# A minibinder against ribosomal protein uL16

The target is uL16, a protein of the large ribosomal subunit. Its site spans a helix rich in arginine, a neighbouring strand, and loops bearing aromatic side chains. The binder has 71 residues in three helices. All structures and binding changes here are a computer model's predictions, and none has been measured.

Target sequence: MLQPARRKFRKDFRGKMRGKSTRGSEISFGEFGLKALERGWMTARQIEAARRATTHALKRKGRVWVRVFPDKPITGRPAGQRMGGGKGDIQQHVCVIKPGRMILEIAGVEQDVAELALRRAAAKIPMKTIFVAEE

Starting binder: GEEEEEEDEDEILAEMAEFYLKHKDEIYKSLKEKYEEGKLTKEELEEEREYYNYGFNFLEEKLEKYKEENQ

The two are predicted to dock like this:
């Protein structure tokens, strides 16, 4: 009757995320970036680890942008110790990654520093990546 | 070993949310600039804005929930 508001926005979103975004092909915010070469998932933990690795390698200089959100809930078991909420499954969150997806961008540092920082970030990411620079 | 078993998912999401939301305005500004430069069509701009709107709303919700539970 009078409920509902944003159904199409929420329910159809998955299909569009799979195929049509072009954001992964170009640097948009910084001067250097780390782009995925493979399809897969990144967990919230992996994304945050990569961000922290980047920030640490930059010694808090420059600026960092993270281009991915772990907005997909996944049910599953943790290491068997603690069950989630007691009422539902343990939830983890992931981001669906497509080849060409930009994961991180940085600016305000020299390219050598950026390459080191993003190499450290890449060690936390569960798929092959490539360093890119804007010219 | 024990690979990140002790990290709380909600805590991880809250830290992300604080970082991402701090830069929210810059993201929208950059998208507008790419559109004005002709590097995005209007449809592509709207799709990117919806993606980021969804992502930021998700993170805002997680951050608010985390703060309430840890107050």
């Amino acid at each position: 009757m009078l409920q509902p508001a944003r159904r199409k926005f929420r329910k159809d979103f998955r299909g569009k995320m799979r195929g049509k975004s072009t954001r992964g092909s170009e640097i948009s915010f910084g001067e250097f970036g780390l782009k995925a070469l493979e399809r897969g998932w990144m967990t919230a933990r992996q994304i945050e680890a990569a961000r922290r690795a980047t920030t640490h390698a930059l010694k808090r200089k420059g600026r960092v942008w993270v281009r991915v959100f772990p907005d997909k809930p996944i049910t599953g078991r943790p290491a068997g110790q603690r069950m989630g909420g007691g009422k539902g499954d343990i939830q983890q969150h992931v981001c669906v990654i497509k080849p060409g997806r930009m994961i991180l961008e940085i600016a305000g540092v020299e390219q050598d520093v950026a390459e080191l920082a993003l190499r450290r970030a890449a060690a936390k990411i569960p798929m092959k990546t490539i360093f890119v620079a804007e010219e | 070993g024990e690979e990140e078993e002790e990290e709380d998912e909600d805590e991880i999401l809250a830290e992300m949310a604080e970082f991402y939301l701090k830069h929210k305005d810059e993201i929208y500004k950059s998208l507008k600039e790419k559109y004005e430069e002709g590097k995005l069509t209007k449809e592509e701009l709207e799709e990117e804005r919806e993606y980021y709107n969804y992502g930021f709303n998700f993170l805002e919700e997680k951050l608010e929930k985390y703060k309430e539970e840890n107050q």

Each variant is built on the current lead and compared with it. Edited residues always belong to the binder, and the partners they touch belong to the target.

## The middle helix and its partners

Binder Met16 lies against Ala44, Ile47, Glu48 and Pro70, while Phe58, in the third helix, covers Pro70, Asp71 and His93. Briefly: Met16→Arg with Phe58→His, and predicted binding? Greatly impairs it. The model cannot place this variant reliably. Both edits bring polar groups to largely nonpolar contacts, a plausible cost, though their shares cannot be separated.

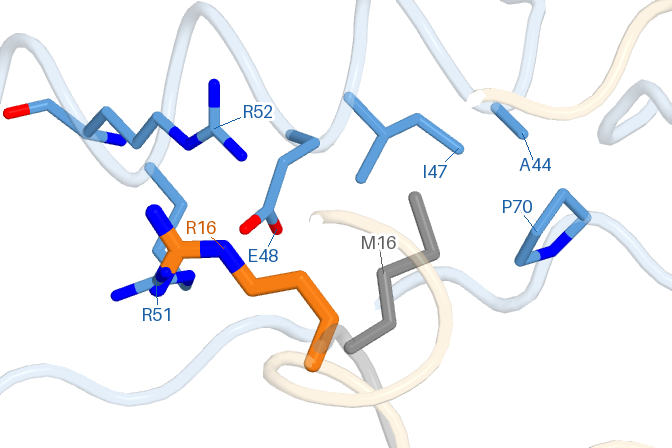
Met16→Arg laid onto the earlier pose near Ile47, Glu48 and Pro70, with the old side chain gray, the new one orange and target residues blue. Throughout, dashed lines are the polar contacts of just the one model drawn; only those that persist from model to model count as bonds in the text.

In the middle helix, Glu9 touches Gln92 and hydrogen-bonds to His93, and Glu15 forms a salt bridge with Arg52 while sitting near Glu48. Might Glu9→Asp with Glu15→Pro make a weaker binder? Yes, weaker, by prediction, and again the pose is uncertain. Aspartate may fall short of His93, and proline may disrupt the helix.

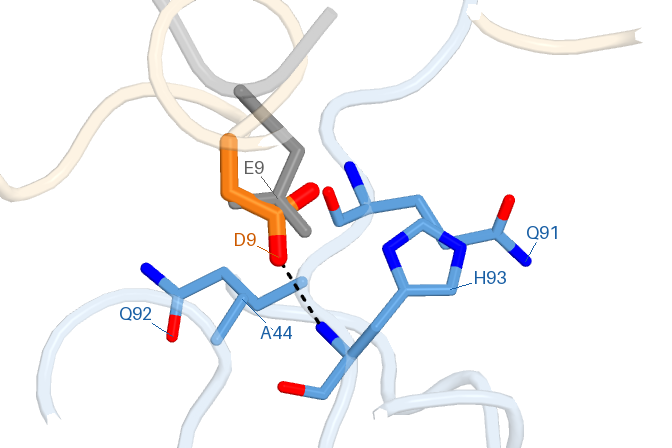
Glu9→Asp beside Gln91, Gln92 and His93.

Which direction does predicted affinity move with Met16→Trp alone, at that contact with Ile47 and Pro70? Downward. No dependable pose emerges, but tryptophan's broad double ring may fit poorly where a flexible chain lay.

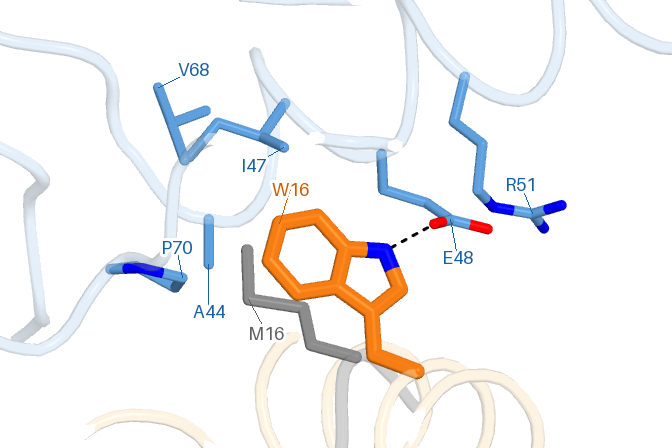
Met16→Trp among Ile47, Glu48, Val68 and Pro70.

## The strand edge and the target's helix

Binder His23 only grazes Val64 in the strand. What does His23→Gln do for predicted binding? Improves it. Gln23 hydrogen-bonds to the Val64 backbone and rests against Trp65, and elsewhere the backbone of binder Glu7 gains a bond to Arg45. A flexible amide probably reaches the strand's backbone more easily than a ring does. This variant becomes the current lead.

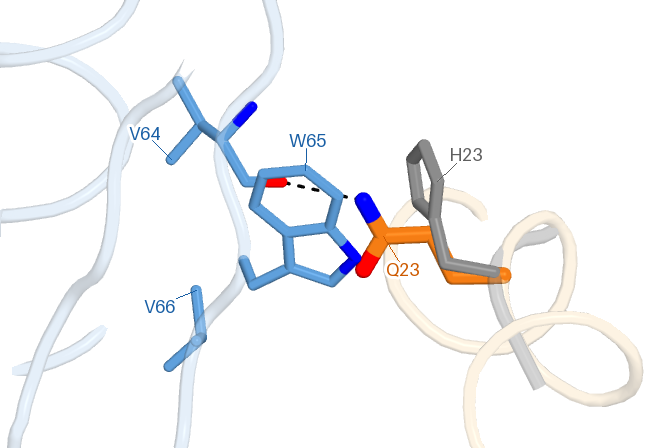
His23→Gln alongside Val64, Trp65 and Val66.

Glu4, in the first helix, has no lasting partner, while Glu7, in the following loop, has that bond to Arg45 and a salt bridge with Arg52. Is the binder weaker with Glu4→Val and Glu7→Met? Not weaker; predicted to be far stronger, in fact. Val4 settles against Arg45, Ala49 and Arg52, its backbone bonding to Arg45. Met7 keeps the backbone bond without the salt bridge. Arginine's long hydrocarbon stem can support nonpolar packing, which may explain the gain, though neither edit is tested alone. Both are carried forward.

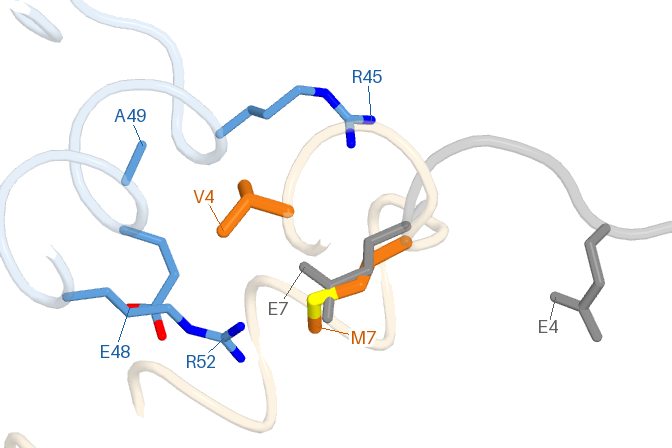
Glu4→Val and Glu7→Met near Arg45, Ala49 and Arg52, with the old binder laid onto the new pose.

In the middle helix, Ile12 meets Ala44, Arg45 and Glu48, and Ser30 meets Phe29. Where does modelled affinity go with Ile12→Val and Ser30→Ile? Upward. Both keep their partners, and binder Glu9 gains a salt bridge with Arg45. Isoleucine may cover the Phe29 ring better, and the smaller valine may let the helix settle. The pair joins the current lead.

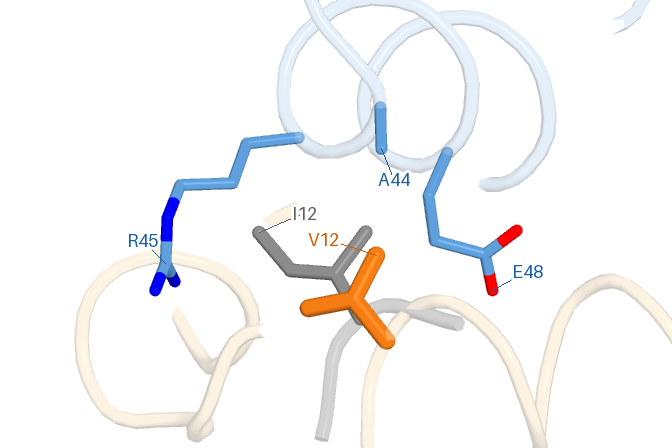
Ile12→Val against Ala44, Arg45 and Glu48.

## Around Pro70 and His93

Met16 still sits by Ile47 and Pro70, and nearby Tyr20 touches Val66 and Phe69 and bonds to the Val68 backbone. In short: Met16→Leu with Tyr20→Gln, and predicted binding? Improves it. Leu16 confines itself to Ile47 and Pro70. Gln20 retains tyrosine's partners and bonds to the backbones of both Val66 and Val68. Binder Leu13 also reaches Ala44, and Phe19 reaches Thr55. An amide can both donate and accept hydrogen bonds, which probably suits this exposed backbone, but the credit belongs to the pair. Both edits stay.

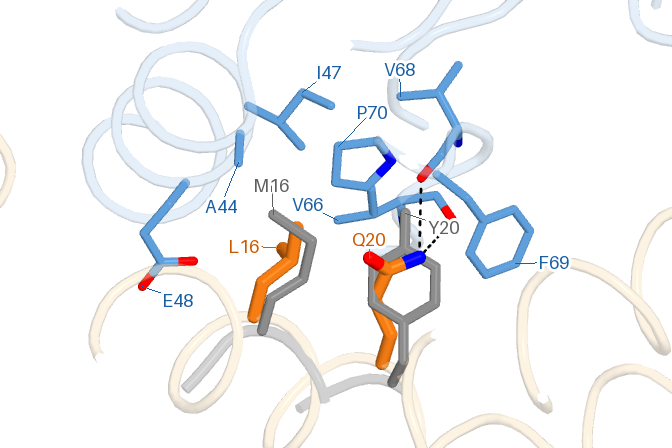
Tyr20→Gln and Met16→Leu near Ile47, Val66, Val68, Phe69 and Pro70.

Leu16 now holds that nonpolar patch, and Ile27, further along, lies on Phe29 and Trp65. Would Leu16→Tyr with Ile27→Tyr weaken binding? Not weaker, just about equivalent in the model. Tyr16 bonds to the Val68 backbone and Tyr27 to that of Val66, but Gln20 loses its Val68 bond and its packing against Val66. Gains and losses seem to cancel, so the current lead stands.

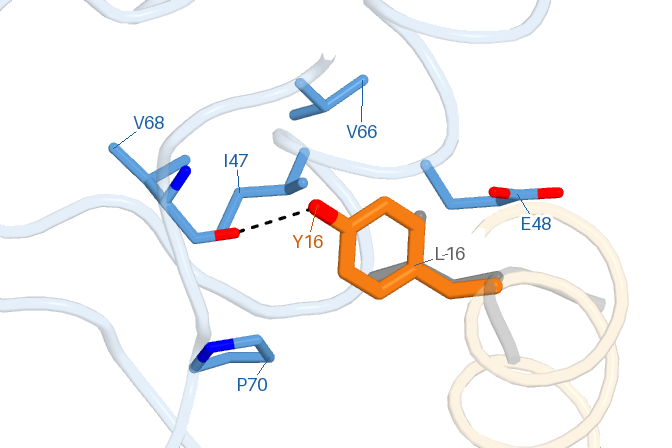
Leu16→Tyr among Ile47, Val66, Val68 and Pro70.

Glu9 links Arg45, Gln92 and His93, while Phe58 spans Pro70, Asp71 and His93. Which way does computed affinity move with Glu9→Pro and Phe58→Leu? Downward. Pro9 merely brushes Arg45 and Gln91, and Leu58 keeps only Asp71. Both let go of His93, and either loss could explain the drop.

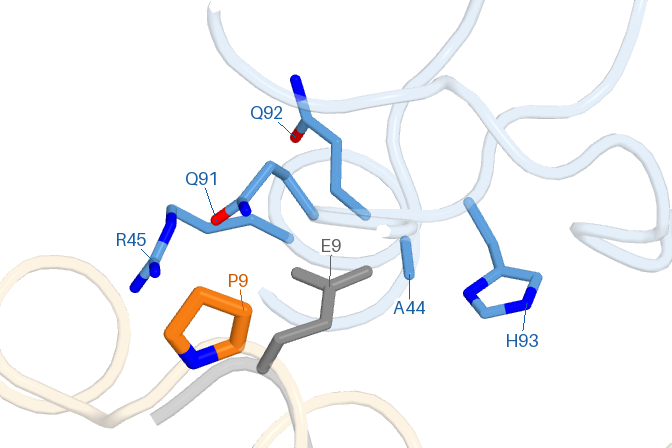
Glu9→Pro near Arg45, Gln91, Gln92 and His93.

## The third helix and the flanks

Phe19, in the middle helix, nestles among Arg51, Thr55, Val64 and Val66, and Glu47, in the third, pairs with Arg23. What do Phe19→Tyr and Glu47→Asp do to predicted binding? Little or nothing. Tyr19 keeps the ring's contacts and adds a bond to the Val64 backbone. The shorter Asp47 hardly reaches Arg23, and binder Lys34 loses its bond to Ser28. These changes may offset each other, and neither edit is kept.

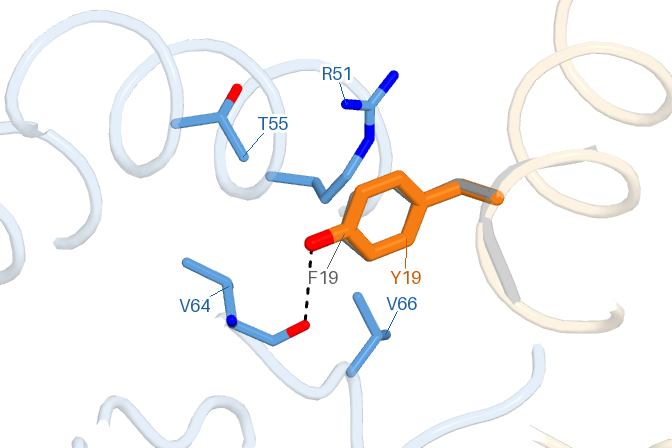
Phe19→Tyr among Arg51, Thr55, Val64 and Val66.

Asp8, in the loop, skims Arg45, and Gly55, in the third helix, skims Phe69. Do Asp8→Glu and Gly55→Asp give a weaker binder? Yes, the model expects a weaker one. Glu8 stays peripheral. Asp55 gains a salt bridge with Arg10 and meets Phe69, but sits close to Asp71. Binder Tyr51 loses Phe69 and its bond to Arg67, and Glu26 stops lying against Trp65. Crowding and charge repulsion at position 55 may outweigh the new bridge.

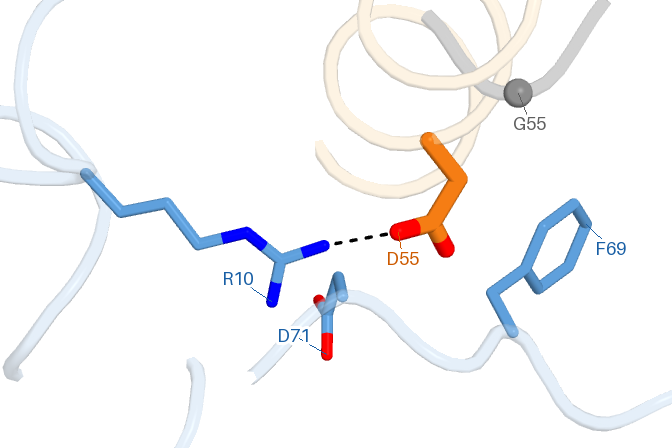
Gly55→Asp near Arg10, Phe69 and Asp71.

Lys62, also in the third helix, leans on His93 and hydrogen-bonds to it. Where does predicted affinity go with Lys62→Ala? Nowhere; it stays roughly put. Ala62 has no lasting partner, and Leu13 slips off Ala44. A flexible lysine's bond may be worth little when water can replace it. The current lead is unchanged.

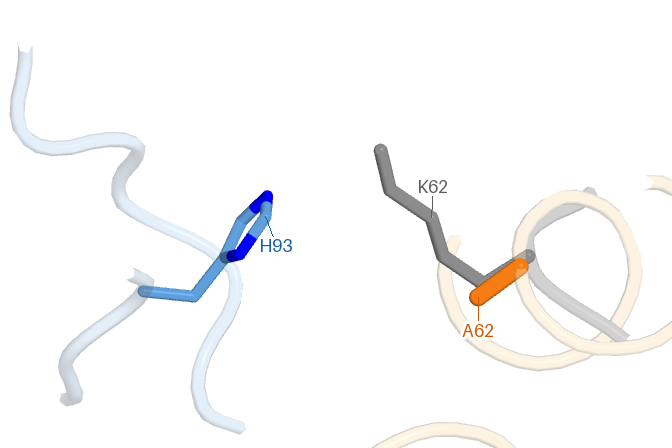
Lys62→Ala beside His93.

## Along the arginines and the strand

Val4 sits against Arg45, Glu48, Ala49 and Arg52, and Ile30 against Phe29. Briefly: Val4→Tyr with Ile30→Ser, and modelled binding? Impairs it. Tyr4 makes no sustained contact, perhaps because its ring is too large for valine's niche. Ser30 still touches Phe29 but offers less nonpolar surface, so either edit may contribute.

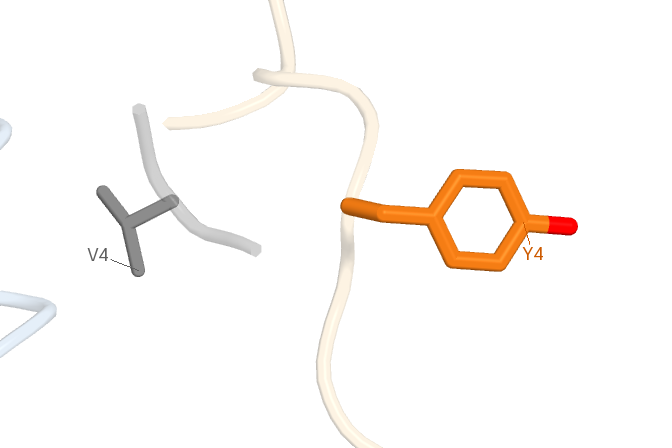
Val4→Tyr, with the old binder laid onto the new pose and no target residue near enough to draw.

Phe19 lies between the target's helix and strand, while Tyr51 touches Phe69 and bonds to Arg101 and the Arg67 backbone. Might Phe19→Trp with Tyr51→Asp weaken binding? Yes, according to the prediction. Trp19 keeps Arg51, Thr55 and Val64 but loses Val66. Asp51 trades all of tyrosine's contacts for a salt bridge with Arg23. That looks the costlier change, though the pairing leaves it unproven.

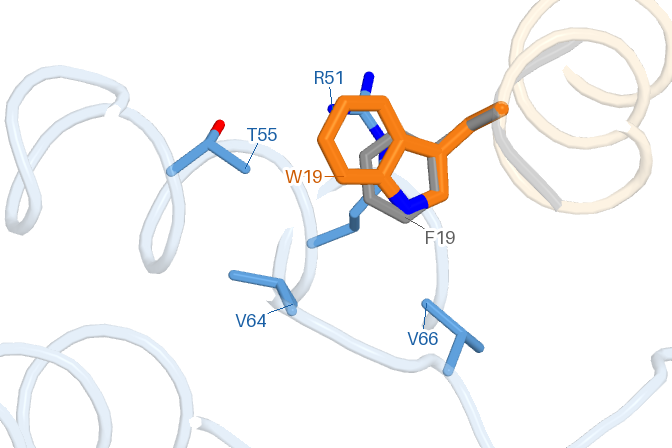
Phe19→Trp among Arg51, Thr55, Val64 and Val66.

In the first helix, Glu3 forms a salt bridge with Arg52, next to Val4 in its niche. Which direction does computed affinity take with Glu3→Asp and Val4→Ile? It holds about level. Asp3 scarcely reaches Arg52, and Glu9 loses its bridge to Arg45. Ile4 gives up Arg52 but keeps valine's other contacts, which may be what matters here. The edits are set aside.

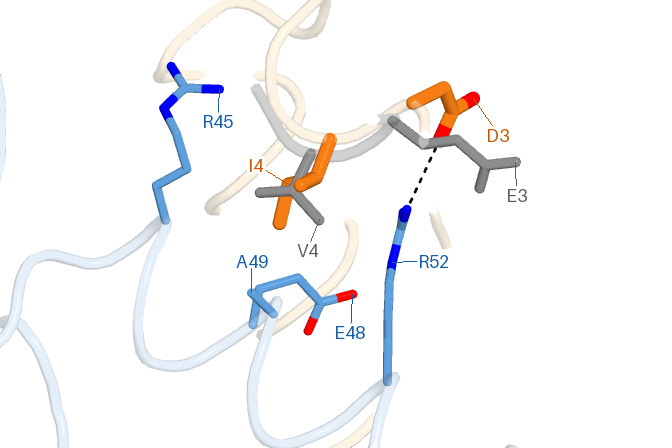
Val4→Ile and Glu3→Asp near Arg45, Glu48, Ala49 and Arg52.

Glu26, in the middle helix, pairs with Arg63 and both bonds to and rests on Trp65. What about Glu26→Asp and predicted binding? No real effect. Asp26 loses the packing but keeps the salt bridge and hydrogen bond, so either acid seems long enough. The current lead retains glutamate.

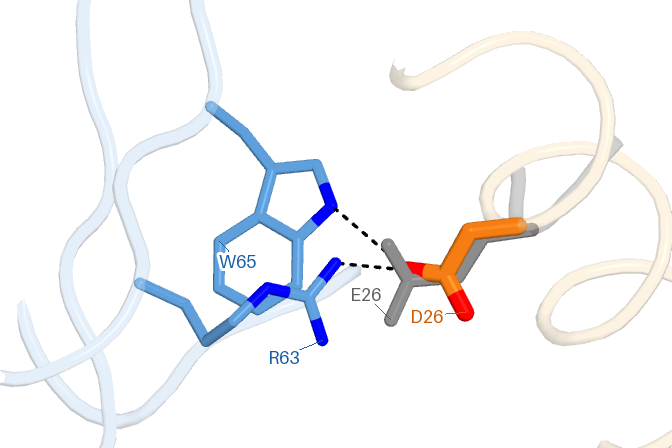
Glu26→Asp beside Arg63 and Trp65.

Glu15 sits between an attraction to Arg52 and a repulsion from Glu48, and Tyr54, in the third helix, lies on Asp71. Is the binder weaker with Glu15→Ile and Tyr54→Trp? Not weaker; the model finds it much the same. Ile15 sheds attraction and repulsion together, possibly an even trade. Trp54 adds a bond to Asp71, while Val4 loses its backbone bond to Arg45. Neither edit is adopted.

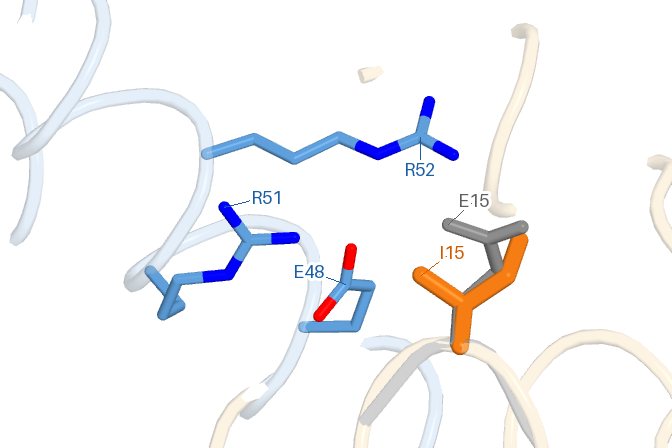
Glu15→Ile near Glu48, Arg51 and Arg52.

## What the target asks of a binder

The best design carries Glu4→Val, Glu7→Met, Ile12→Val, Met16→Leu, Tyr20→Gln, His23→Gln and Ser30→Ile. Its modelled interface is confident, and it is predicted to bind far better than the start.

Final binder: GEEVEEMDEDEVLAELAEFQLKQKDEIYKILKEKYEEGKLTKEELEEEREYYNYGFNFLEEKLEKYKEENQ

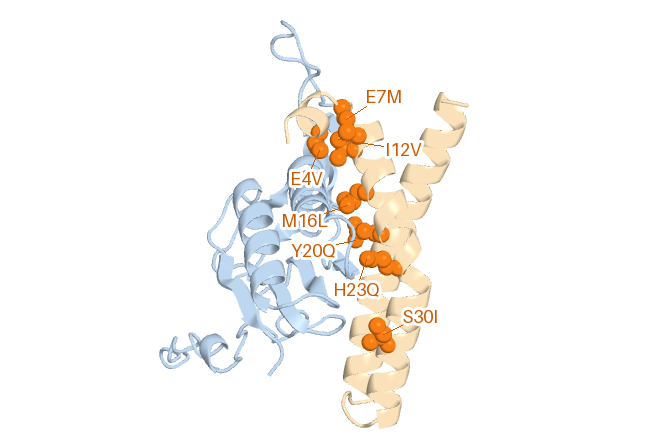
The final complex, with the target pale blue, the binder pale orange and the changed side chains as orange spheres.

The predictions favor compact nonpolar side chains along the target's helix: valine or isoleucine at binder position 4, valine at 12 and leucine at 16. Isoleucine at 30 suits Phe29. Along the strand and adjoining loop, they favor glutamines at 20 and 23 that bond to the target's backbone, beside a single aromatic ring at 19. Glu9 and Phe58 around His93, and Tyr51 against Phe69, appear worth keeping, while Lys62 is dispensable and either acid serves at 26.

The predictions disfavor tryptophan at 16. Judging from paired edits, they also warn against arginine there, tyrosine at 4, proline in the middle helix, and aspartate at 51 or 55. Although the site is rich in arginine, an added salt bridge does not seem to repay lost packing.